# Mutating a minibinder against an Acrobeloides nanus globin

The target is a globin family profile domain-containing protein from Acrobeloides nanus.

Target sequence: MTTPSEVKYICKRSLESAKIGTDEAAAKQTGLDFYKYLFANYPELRVYFKGAENFSANEIQQSDRFQHQGQQILLDCNTLANTFDDQIKFKTHARETVHRHMTNVDPSLWSVFFTVFIGFLGTKMTMDGATKHAWTTIGKVFAEECNRYLKDLGLPTS

Starting binder sequence: NEEREKRESYDFTIMLLVIGYIETVKALEEEIEYGNDEEIIEAFIKLLEKLSKKLKYYLKLYRGID

Computed backbone of the complex, before any changes:
């Protein structure tokens, strides 16, 4: 059984290797790389991004849209990792994430996000089973707290 | 800023629905081929139906699909 402190350590190490969340400039570039990864691995997404349906990697690189979205996503992942050994801080951030940006996000989809995120990390570092398990654990605990928050608010959980 | 954040949230939701659908199809195909557990297969089929309905709802509501 991997402890919360071990999960935090493993995930922080992976983020340092991928240069996520420790420097705003690095987080911006990693966020752009995340969207390049998304469109390369899920080309079916392109039709849903009006105005960017045919973007090359260079056009993604120049996009304020994908820079902002990508940076925000990756900084949130950094906060989840850094707080995983502090139940109150982790749950507070999870609820803040749901409240701030994602009351429209279906809570059943958070495991999908972390699966994609783990795949992306594998492009930035050598992925091993321990790192994959640690991020999967964060994703499970995050999704559970988001569901509890939506239920407390009387909103659909799925 | 609020309009940008709302658009980004809807883009994010649609992104996850599409990816979730694609990955669920892959998982269903693997279960049919290797595991063949009827309860797991039925759970994936129900999930695909749910994802399809949610995707149609969000596309109609926020992207103006004609």
């Amino acid at each position: 059984m991997t402890t919360p402190s071990e999960v935090k350590y493993i995930c922080k190490r992976s983020l340092e290797s991928a240069k996520i969340g420790t420097d705003e400039a690095a987080a911006k570039q990693t966020g752009l790389d995340f969207y390049k990864y998304l469109f390369a691995n899920y080309p079916e997404l392109r039709v849903y991004f009006k105005g960017a349906e045919n973007f090359s990697a260079n056009e993604i690189q120049q996009s304020d849209r994908f820079q902002h979205q990508g940076q925000q996503i990756l900084l949130d992942c950094n906060t989840l990792a850094n707080t995983f050994d502090d139940q109150i801080k982790f749950k507070t951030h999870a609820r803040e994430t749901v409240h701030r940006h994602m009351t429209n996000v279906d809570p059943s989809l958070w495991s999908v996000f972390f699966t994609v995120f783990i795949g992306f990390l594998g492009t930035k570092m050598t992925m091993d089973g321990a790192t994959k398990h640690a991020w999967t654990t964060i994703g499970k605990v995050f999704a559970e707290e988001c569901n509890r928050y939506l239920k407390d608010l009387g909103l659909p959980t799925s | 800023n609020e309009e940008r954040e709302k658009r980004e949230s809807y883009d994010f939701t649609i992104m996850l629905l599409v990816i979730g659908y694609i990955e669920t199809v892959k998982a269903l195909e693997e279960e049919i081929e290797y595991g063949n557990d009827e309860e797991i297969i039925e759970a994936f089929i129900k999930l695909l139906e749910k994802l399809s309905k949610k995707l149609k709802y969000y596309l109609k509501l926020y992207r103006g699909i004609d």

Every structure and binding outcome described here is a computational prediction, not a measurement.

1. Is binding lost when the binder's Ile14 goes to Gln? Prediction: Yes, it declines relative to the starting design, which remains the current lead. Ile14, in the binder's first helix, rests against the target's Tyr48. Glutamine keeps that contact, but its polar amide is probably a poorer partner for the aromatic ring. Farther along the helix, binder Glu23 stops packing against target Tyr42.

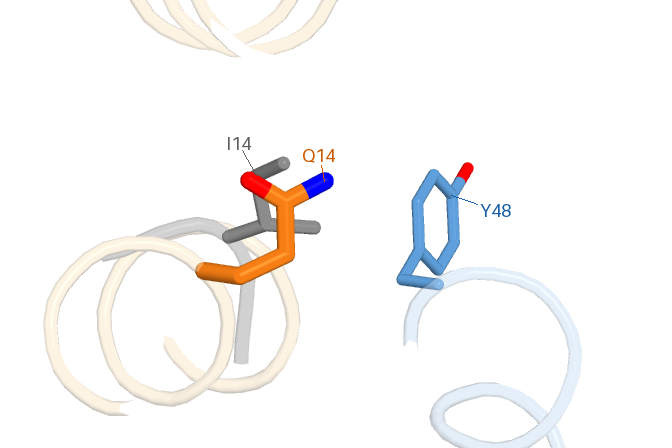
Ile14 to Gln beside target Tyr48, with the old side chain in gray, the new one in orange and the target in blue. The close-ups each come from a single predicted structure, whose polar contacts are dashed; the text follows the consensus of the predictions, so the two can differ.

2. Would a mutant combining Phe12 to Met, Gly20 to Leu and Lys54 to Thr be a stronger or a weaker candidate? Prediction: Weaker, it seems. Phe12 nestles among target Ile73, Val105, Trp110 and Phe113, while methionine keeps only Ile73 and Trp110. On the second helix, Thr54 gives up the lysine's salt bridge to target Asp106. Leu20 adds packing against target Leu109 and Val112, where glycine only grazed Val112. The losses may outweigh that gain, but no single mutation can be blamed.

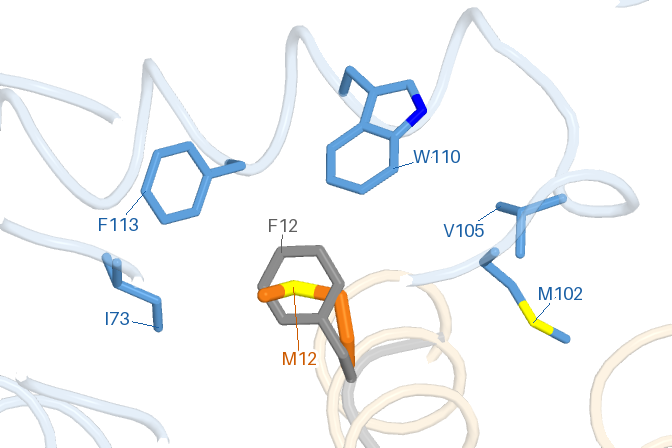
Phe12 to Met among target Ile73, Val105, Trp110 and Phe113.

3. What does Arg4 to Thr do to the strength of the complex? Prediction: Nothing notable. Arg4, near the binder's N terminus, leans on target His68, and the shorter threonine finds no lasting partner. That contact appears to be dispensable. With nothing gained, the current lead keeps its arginine.

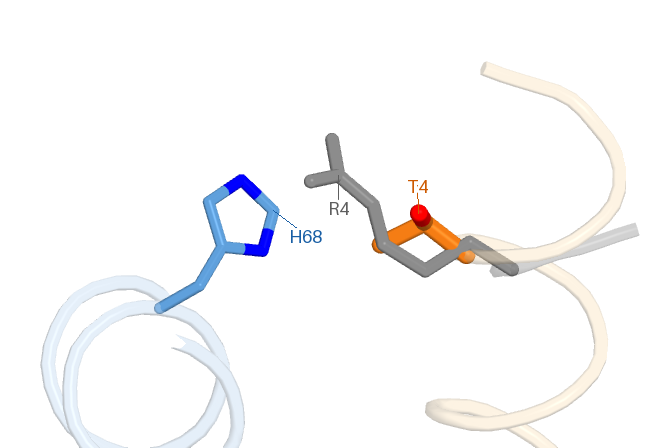
Arg4 to Thr near target His68.

4. Is binding lost with Ile14 to Pro? Prediction: Yes, it declines sharply. Isoleucine lies against target Tyr48, but the proline mutant cannot be placed reliably on the target. Proline lacks the backbone NH needed for helical hydrogen bonding, so it probably distorts the helix that supplies most of the binder's contacts.

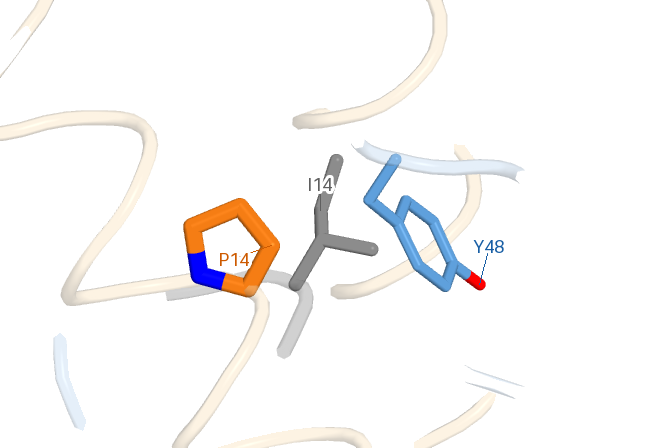
Ile14 to Pro, shown with target Tyr48.

5. Would the Arg63 to Val mutant be a stronger or a weaker candidate for binding the target? Prediction: Neither; it seems equivalent. Position 63 lies near the end of the binder's second helix, and neither side chain engages the target consistently. Removing the long, charged arginine apparently costs the interface little, and the current lead is unchanged.

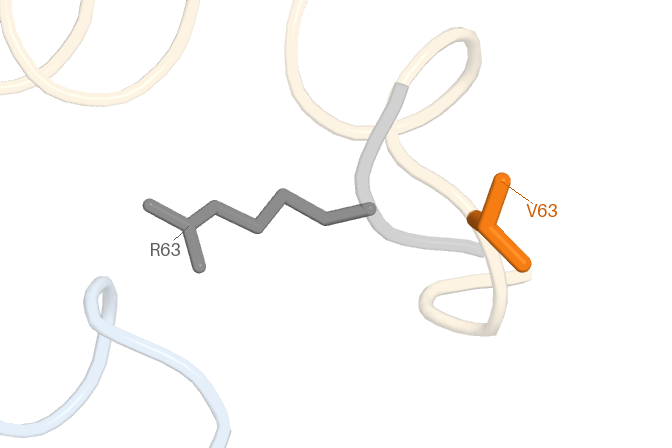
Arg63 to Val, with the old binder laid onto the new pose and no target residue close enough to draw.

6. What does Arg63 to Tyr do to the strength of the complex? Prediction: Nothing notable. Unlike arginine, tyrosine settles against target Tyr48 and Lys50 and hydrogen bonds to the backbone of Tyr48. These contacts look useful and do not explain the flat result. The mutation is not carried forward.

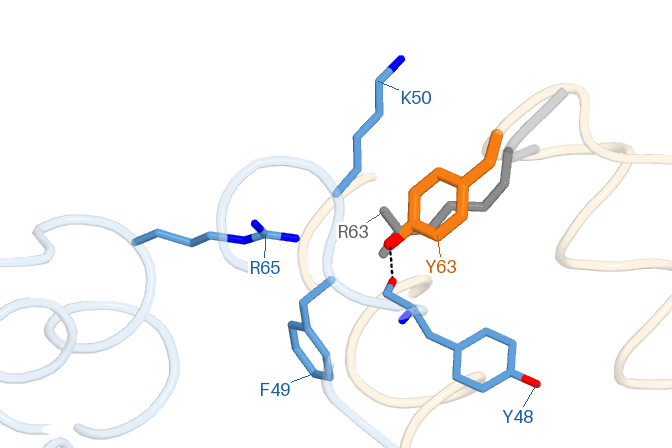
Arg63 to Tyr with target Tyr48, Phe49, Lys50 and Arg65.

7. Is binding lost with Glu8 to Gln? Prediction: No, it's preserved. Glu8, early in the first helix, hydrogen bonds to target His68 and touches both His68 and Gln69. Neutral glutamine keeps only Gln69, and binder Arg4 loses touch with His68 too. This again suggests that the histidine contributes little. The current lead retains Glu8.

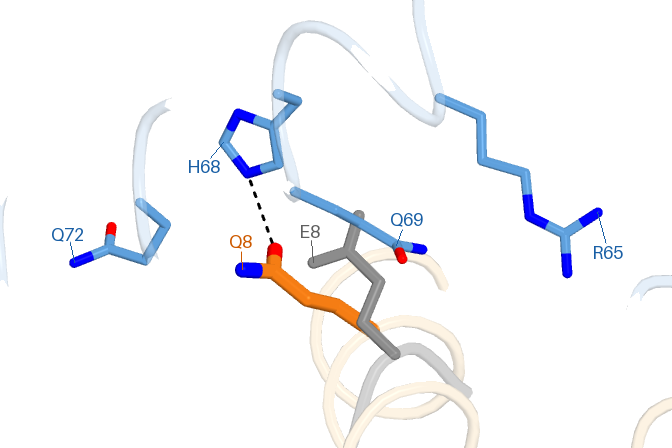
Glu8 to Gln near target Arg65, His68, Gln69 and Gln72.

8. Would Arg4 to Phe, Ser9 to Tyr and Asp11 to Ser together make a stronger or a weaker candidate? Prediction: Weaker, it seems. Phe4 loses the contact with target His68. Tyr9 gives up a hydrogen bond to the backbone of target His101 and only brushes Asn104. Ser11 trades a salt bridge with target Arg65 and packing against Phe49 for a hydrogen bond to the backbone of Tyr48. Binder Glu8 switches from target His68 to a salt bridge with Arg65, apparently without making up the difference. Positions 9 and 11 are plausible culprits, though neither is tested alone here.

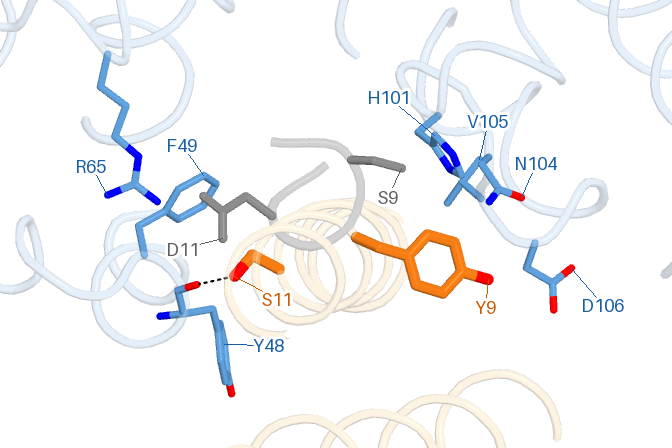
Ser9 to Tyr and Asp11 to Ser, with target residues including Tyr48, Phe49, Arg65, His101 and Asn104.

9. What does Met15 to Asn do to the strength of the complex? Prediction: Weakens it greatly. Met15 reaches from the first helix to target Leu38 and Leu45, whereas the mutant has no dependable modelled binding position. Asparagine is shorter and polar, and burying its amide among leucines would probably strip away water without offering hydrogen bonds in return.

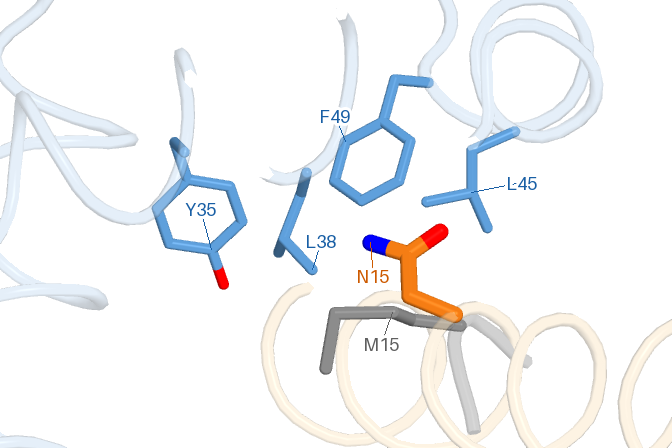
Met15 to Asn, laid onto the earlier design's pose, with target Tyr35, Leu38, Leu45 and Phe49.

10. Is binding lost with Leu16 to Ala? Prediction: Yes, it falls steeply. Leu16, on the first helix, fits against target Leu109 and Phe113. Alanine still touches Leu109 but falls short of Phe113, likely leaving a gap in the hydrophobic interface. A new contact between binder Arg63 and target Tyr48 does not rescue the mutant.

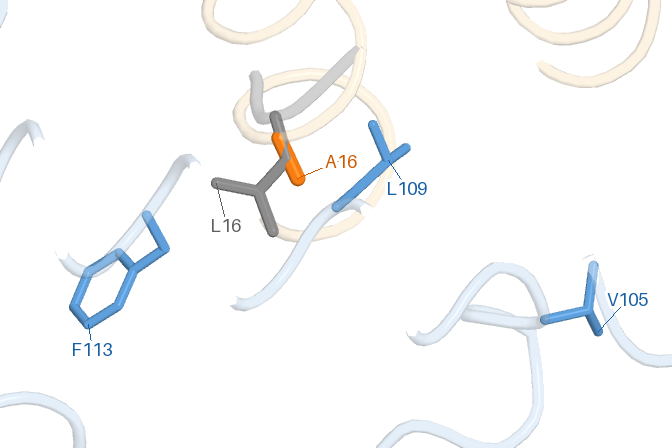
Leu16 to Ala beside target Val105, Leu109 and Phe113.

11. Would the Thr13 to Val mutant be a stronger or a weaker candidate? Prediction: Stronger, it seems. Thr13 hydrogen bonds to the backbone of Asn104 in a target loop. Valine, which has a methyl in place of the hydroxyl, packs against that residue instead. Binder Lys6 also gains contact with target Met102, and binder Tyr58 forms a hydrogen bond to Asn104. A nonpolar group may suit this spot because it is easier to bury than a hydroxyl. This mutant becomes the current lead.

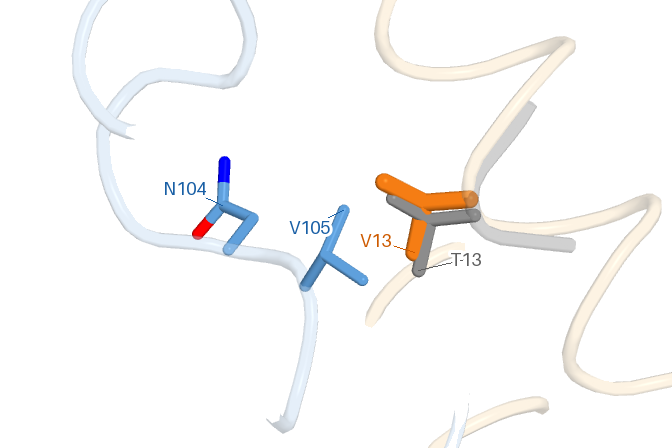
Thr13 to Val next to target Asn104 and Val105.

12. What does Met15 to Phe do to the strength of the complex? Prediction: Weakens it. The ring keeps methionine's contacts with target Leu38 and Leu45 and adds Phe34, Phe49 and Ile73, so the contacts alone do not explain the decline. One possibility is that a rigid ring fits awkwardly with the neighboring binder side chains as they stand. The current lead keeps Met15.

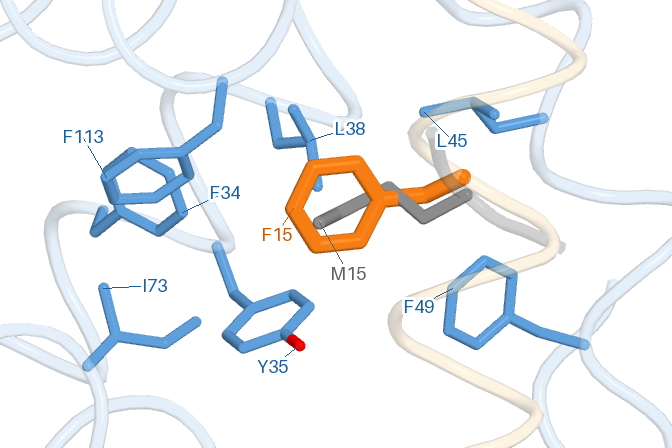
Met15 to Phe among target residues including Phe34, Leu38, Leu45, Phe49 and Ile73.

13. Is binding lost with Asp11 to Glu? Prediction: No, it's gained. In the current lead, Asp11 makes a salt bridge to target Arg65, a hydrogen bond to Gln69 and a contact with Phe49. Glutamate preserves these, though it no longer packs against Gln69. Elsewhere, binder Val13 reaches target Val105 and binder Tyr62 gains hydrogen bonds with target Tyr48 and Lys50, while binder Glu8 stops leaning on target His68. The extra methylene may let the binder settle more comfortably while holding the charge pair. Glu11 joins Val13 in the current lead.

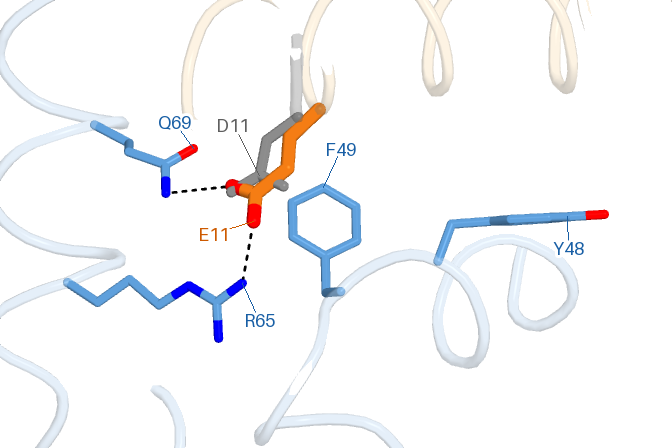
Asp11 to Glu with target Tyr48, Phe49, Arg65 and Gln69.

14. Would Met15 to Phe, Ile19 to Val and Glu23 to Leu together make a stronger or a weaker candidate? Prediction: Stronger, it seems. These positions line one face of the first helix. Phe15 keeps methionine's partners, target Leu38 and Leu45, and adds Phe34, Phe113 and Val116. The smaller Val19 releases target Val116 but holds Tyr42, Leu45 and Val112. Leu23 exchanges a hydrogen bond to target Tyr42 for packing against Thr115. Since Phe15 alone is unfavorable in mutant 12, trimming position 19 may make room for the ring, although Leu23 or the inherited Glu11 could also matter. All three mutations enter the current lead.

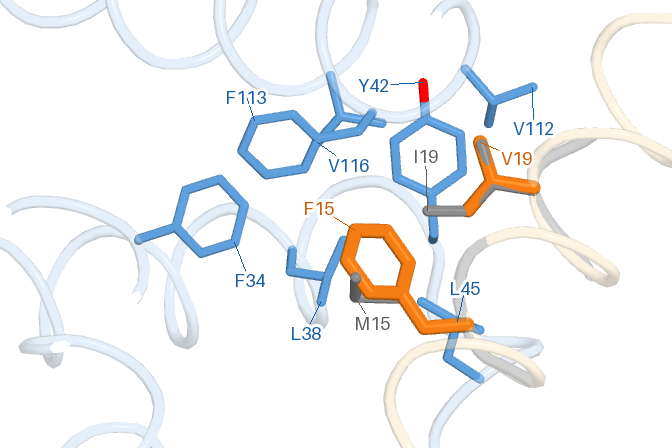
Ile19 to Val and Met15 to Phe with target Phe34, Leu38, Tyr42, Leu45, Val112, Phe113 and Val116.

15. What does Arg7 to Tyr do to the strength of the complex? Prediction: Weakens it. Arg7 sits close to the target's positively charged Lys50 and Arg65. Tyrosine removes that apparent repulsion and rests on Lys50, so the local contacts do not account for the result. The cost may lie in shifts elsewhere: binder Lys6 and Ser9 lose target Met102, and binder Phe12 leaves target Ile73 while picking up Met102. Arg7 stays.

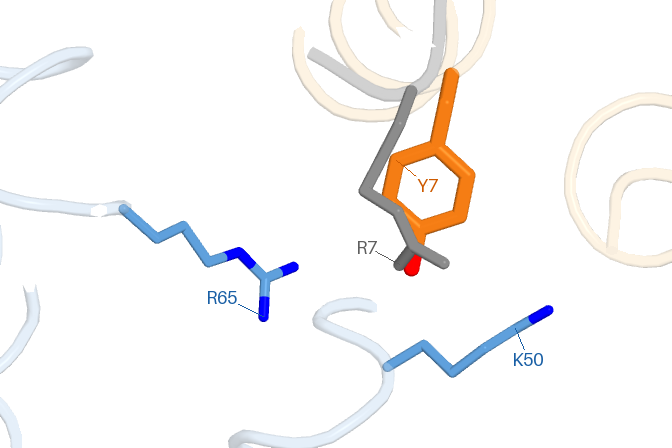
Arg7 to Tyr near target Lys50 and Arg65.

16. Is binding lost with Tyr62 to Phe? Prediction: Yes, it declines. From the second helix, Tyr62 hydrogen bonds to the backbone of target Tyr48 and Lys50, and further holds Lys50 through packing and a bond from its own backbone. Phenylalanine loses all of this and merely skims Tyr48. The hydroxyl seems to fasten the ring to this target loop, and the current lead keeps it.

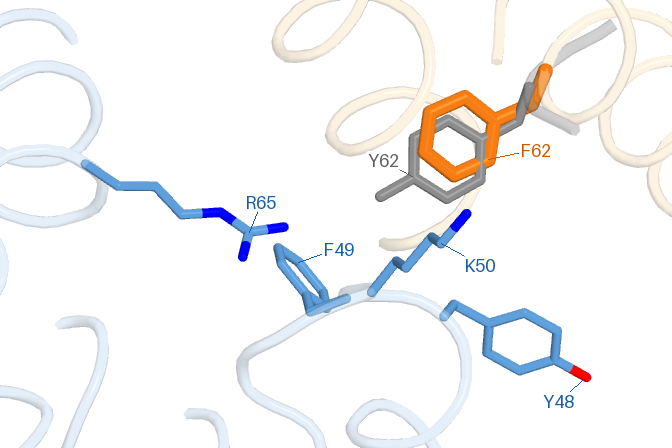
Tyr62 to Phe beside target Tyr48, Phe49, Lys50 and Arg65.

17. Would a mutant with Glu8 to Lys, Phe15 to Tyr and Leu59 to Asn be a stronger or a weaker candidate? Prediction: Much weaker, it seems. In the current lead, Glu8 touches target Gln69, Phe15 fills the hydrophobic pocket around target Leu38, and Leu59 lies against target Tyr48. The mutant yields no trustworthy arrangement of the complex. A positive charge near target Arg65, a buried hydroxyl and the loss of a nonpolar partner for Tyr48 could each contribute, but their effects cannot be separated.

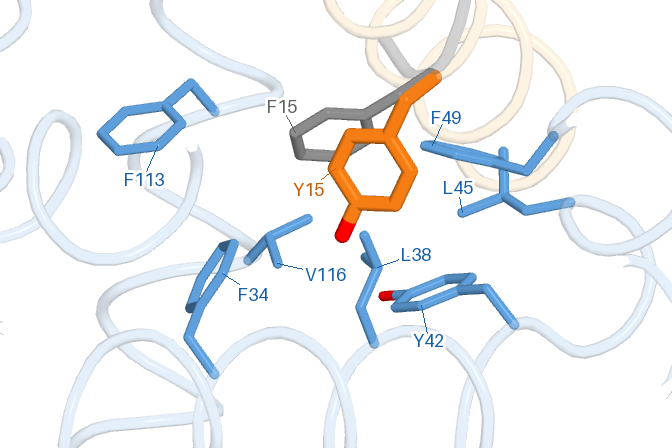
Phe15 to Tyr, laid onto the earlier design's pose, with target residues including Phe34, Leu38, Leu45, Phe113 and Val116.

18. What does Glu8 to Tyr do to the strength of the complex? Prediction: Nothing notable. Tyrosine keeps the contact with target Gln69 and extends to Met102. Binder Phe12 also gains Met102 as Lys6 and Ser9 lose it, and binder Glu5 replaces Phe12 against target His101. The contacts seem to be redistributed without net benefit, so the current lead stands.

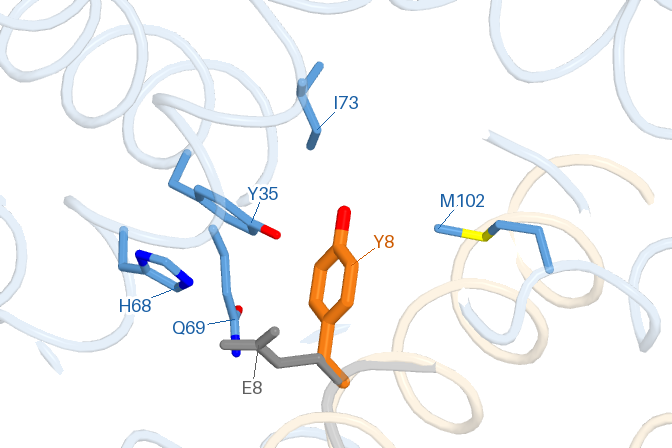
Glu8 to Tyr with target Tyr35, His68, Gln69, Ile73 and Met102.

19. Is binding lost with Tyr58 to Leu? Prediction: No, it's preserved. Tyr58, on the second helix, lies against target Asn104 and hydrogen bonds to its side chain and backbone. Leucine retains only the packing. Either those bonds add little or other shifts compensate, such as binder Tyr10 meeting target Met102 and binder Glu8 bonding to target His68. The mutation is not adopted.

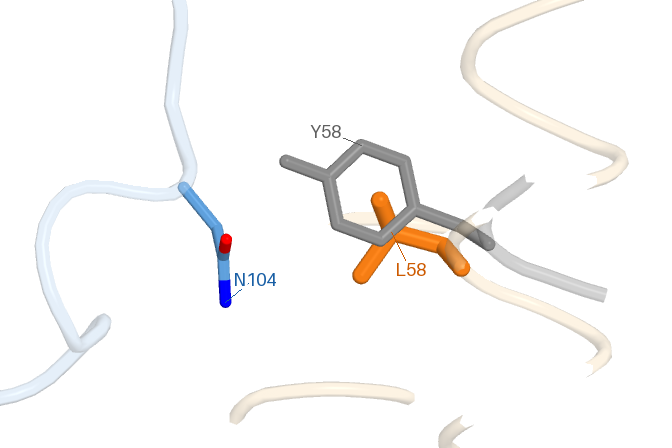
Tyr58 to Leu next to target Asn104.

The best design overall is mutant 14, predicted to be a far better binder than the starting design. It carries Asp11 to Glu, Thr13 to Val, Met15 to Phe, Ile19 to Val and Glu23 to Leu.

Final binder sequence: NEEREKRESYEFVIFLLVVGYILTVKALEEEIEYGNDEEIIEAFIKLLEKLSKKLKYYLKLYRGID

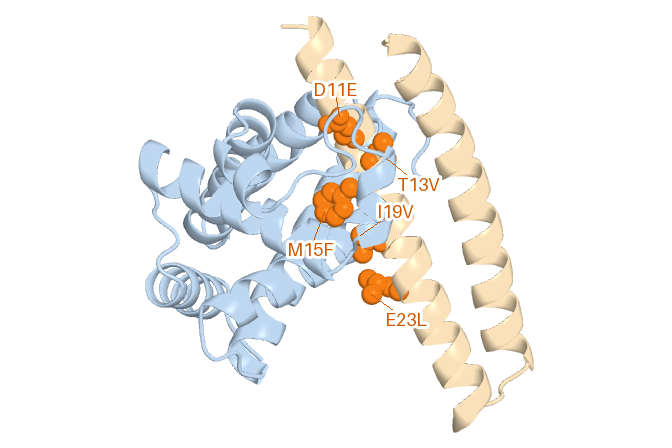
The final complex, with the target in pale blue, the binder in pale orange and the side chains that differ from the start as orange spheres.

What does this target want from a binder? The predictions favor a first helix with a closely fitted hydrophobic face. That means a side chain as substantial as leucine at 16 to reach target Phe113, isoleucine at 14 against target Tyr48, and valine over threonine at 13. Binder Phe12 also looks important, though it is only changed alongside other residues. Position 15 calls for a nonpolar side chain matched to its neighbors: methionine does better in the original surroundings, while phenylalanine succeeds in company with Glu11, Val19 and Leu23.

Around that face, the predictions favor particular polar contacts: glutamate at 11 paired with target Arg65, and tyrosine at 62 bonded to the backbone of target Tyr48 and Lys50. The salt bridge from binder Lys54 to target Asp106 may also be worth keeping. Binder positions 4, 8, 58 and 63 tolerate the single mutations tried, with no clear gain.

The changes the predictions most disfavor are proline within the first helix, a polar residue at 15 and a small one at 16. Glutamine at 14, tyrosine at 7 and removal of the hydroxyl at 62 are also best avoided. Extra contacts alone are a poor guide, since a larger side chain can touch more of this target without improving predicted binding.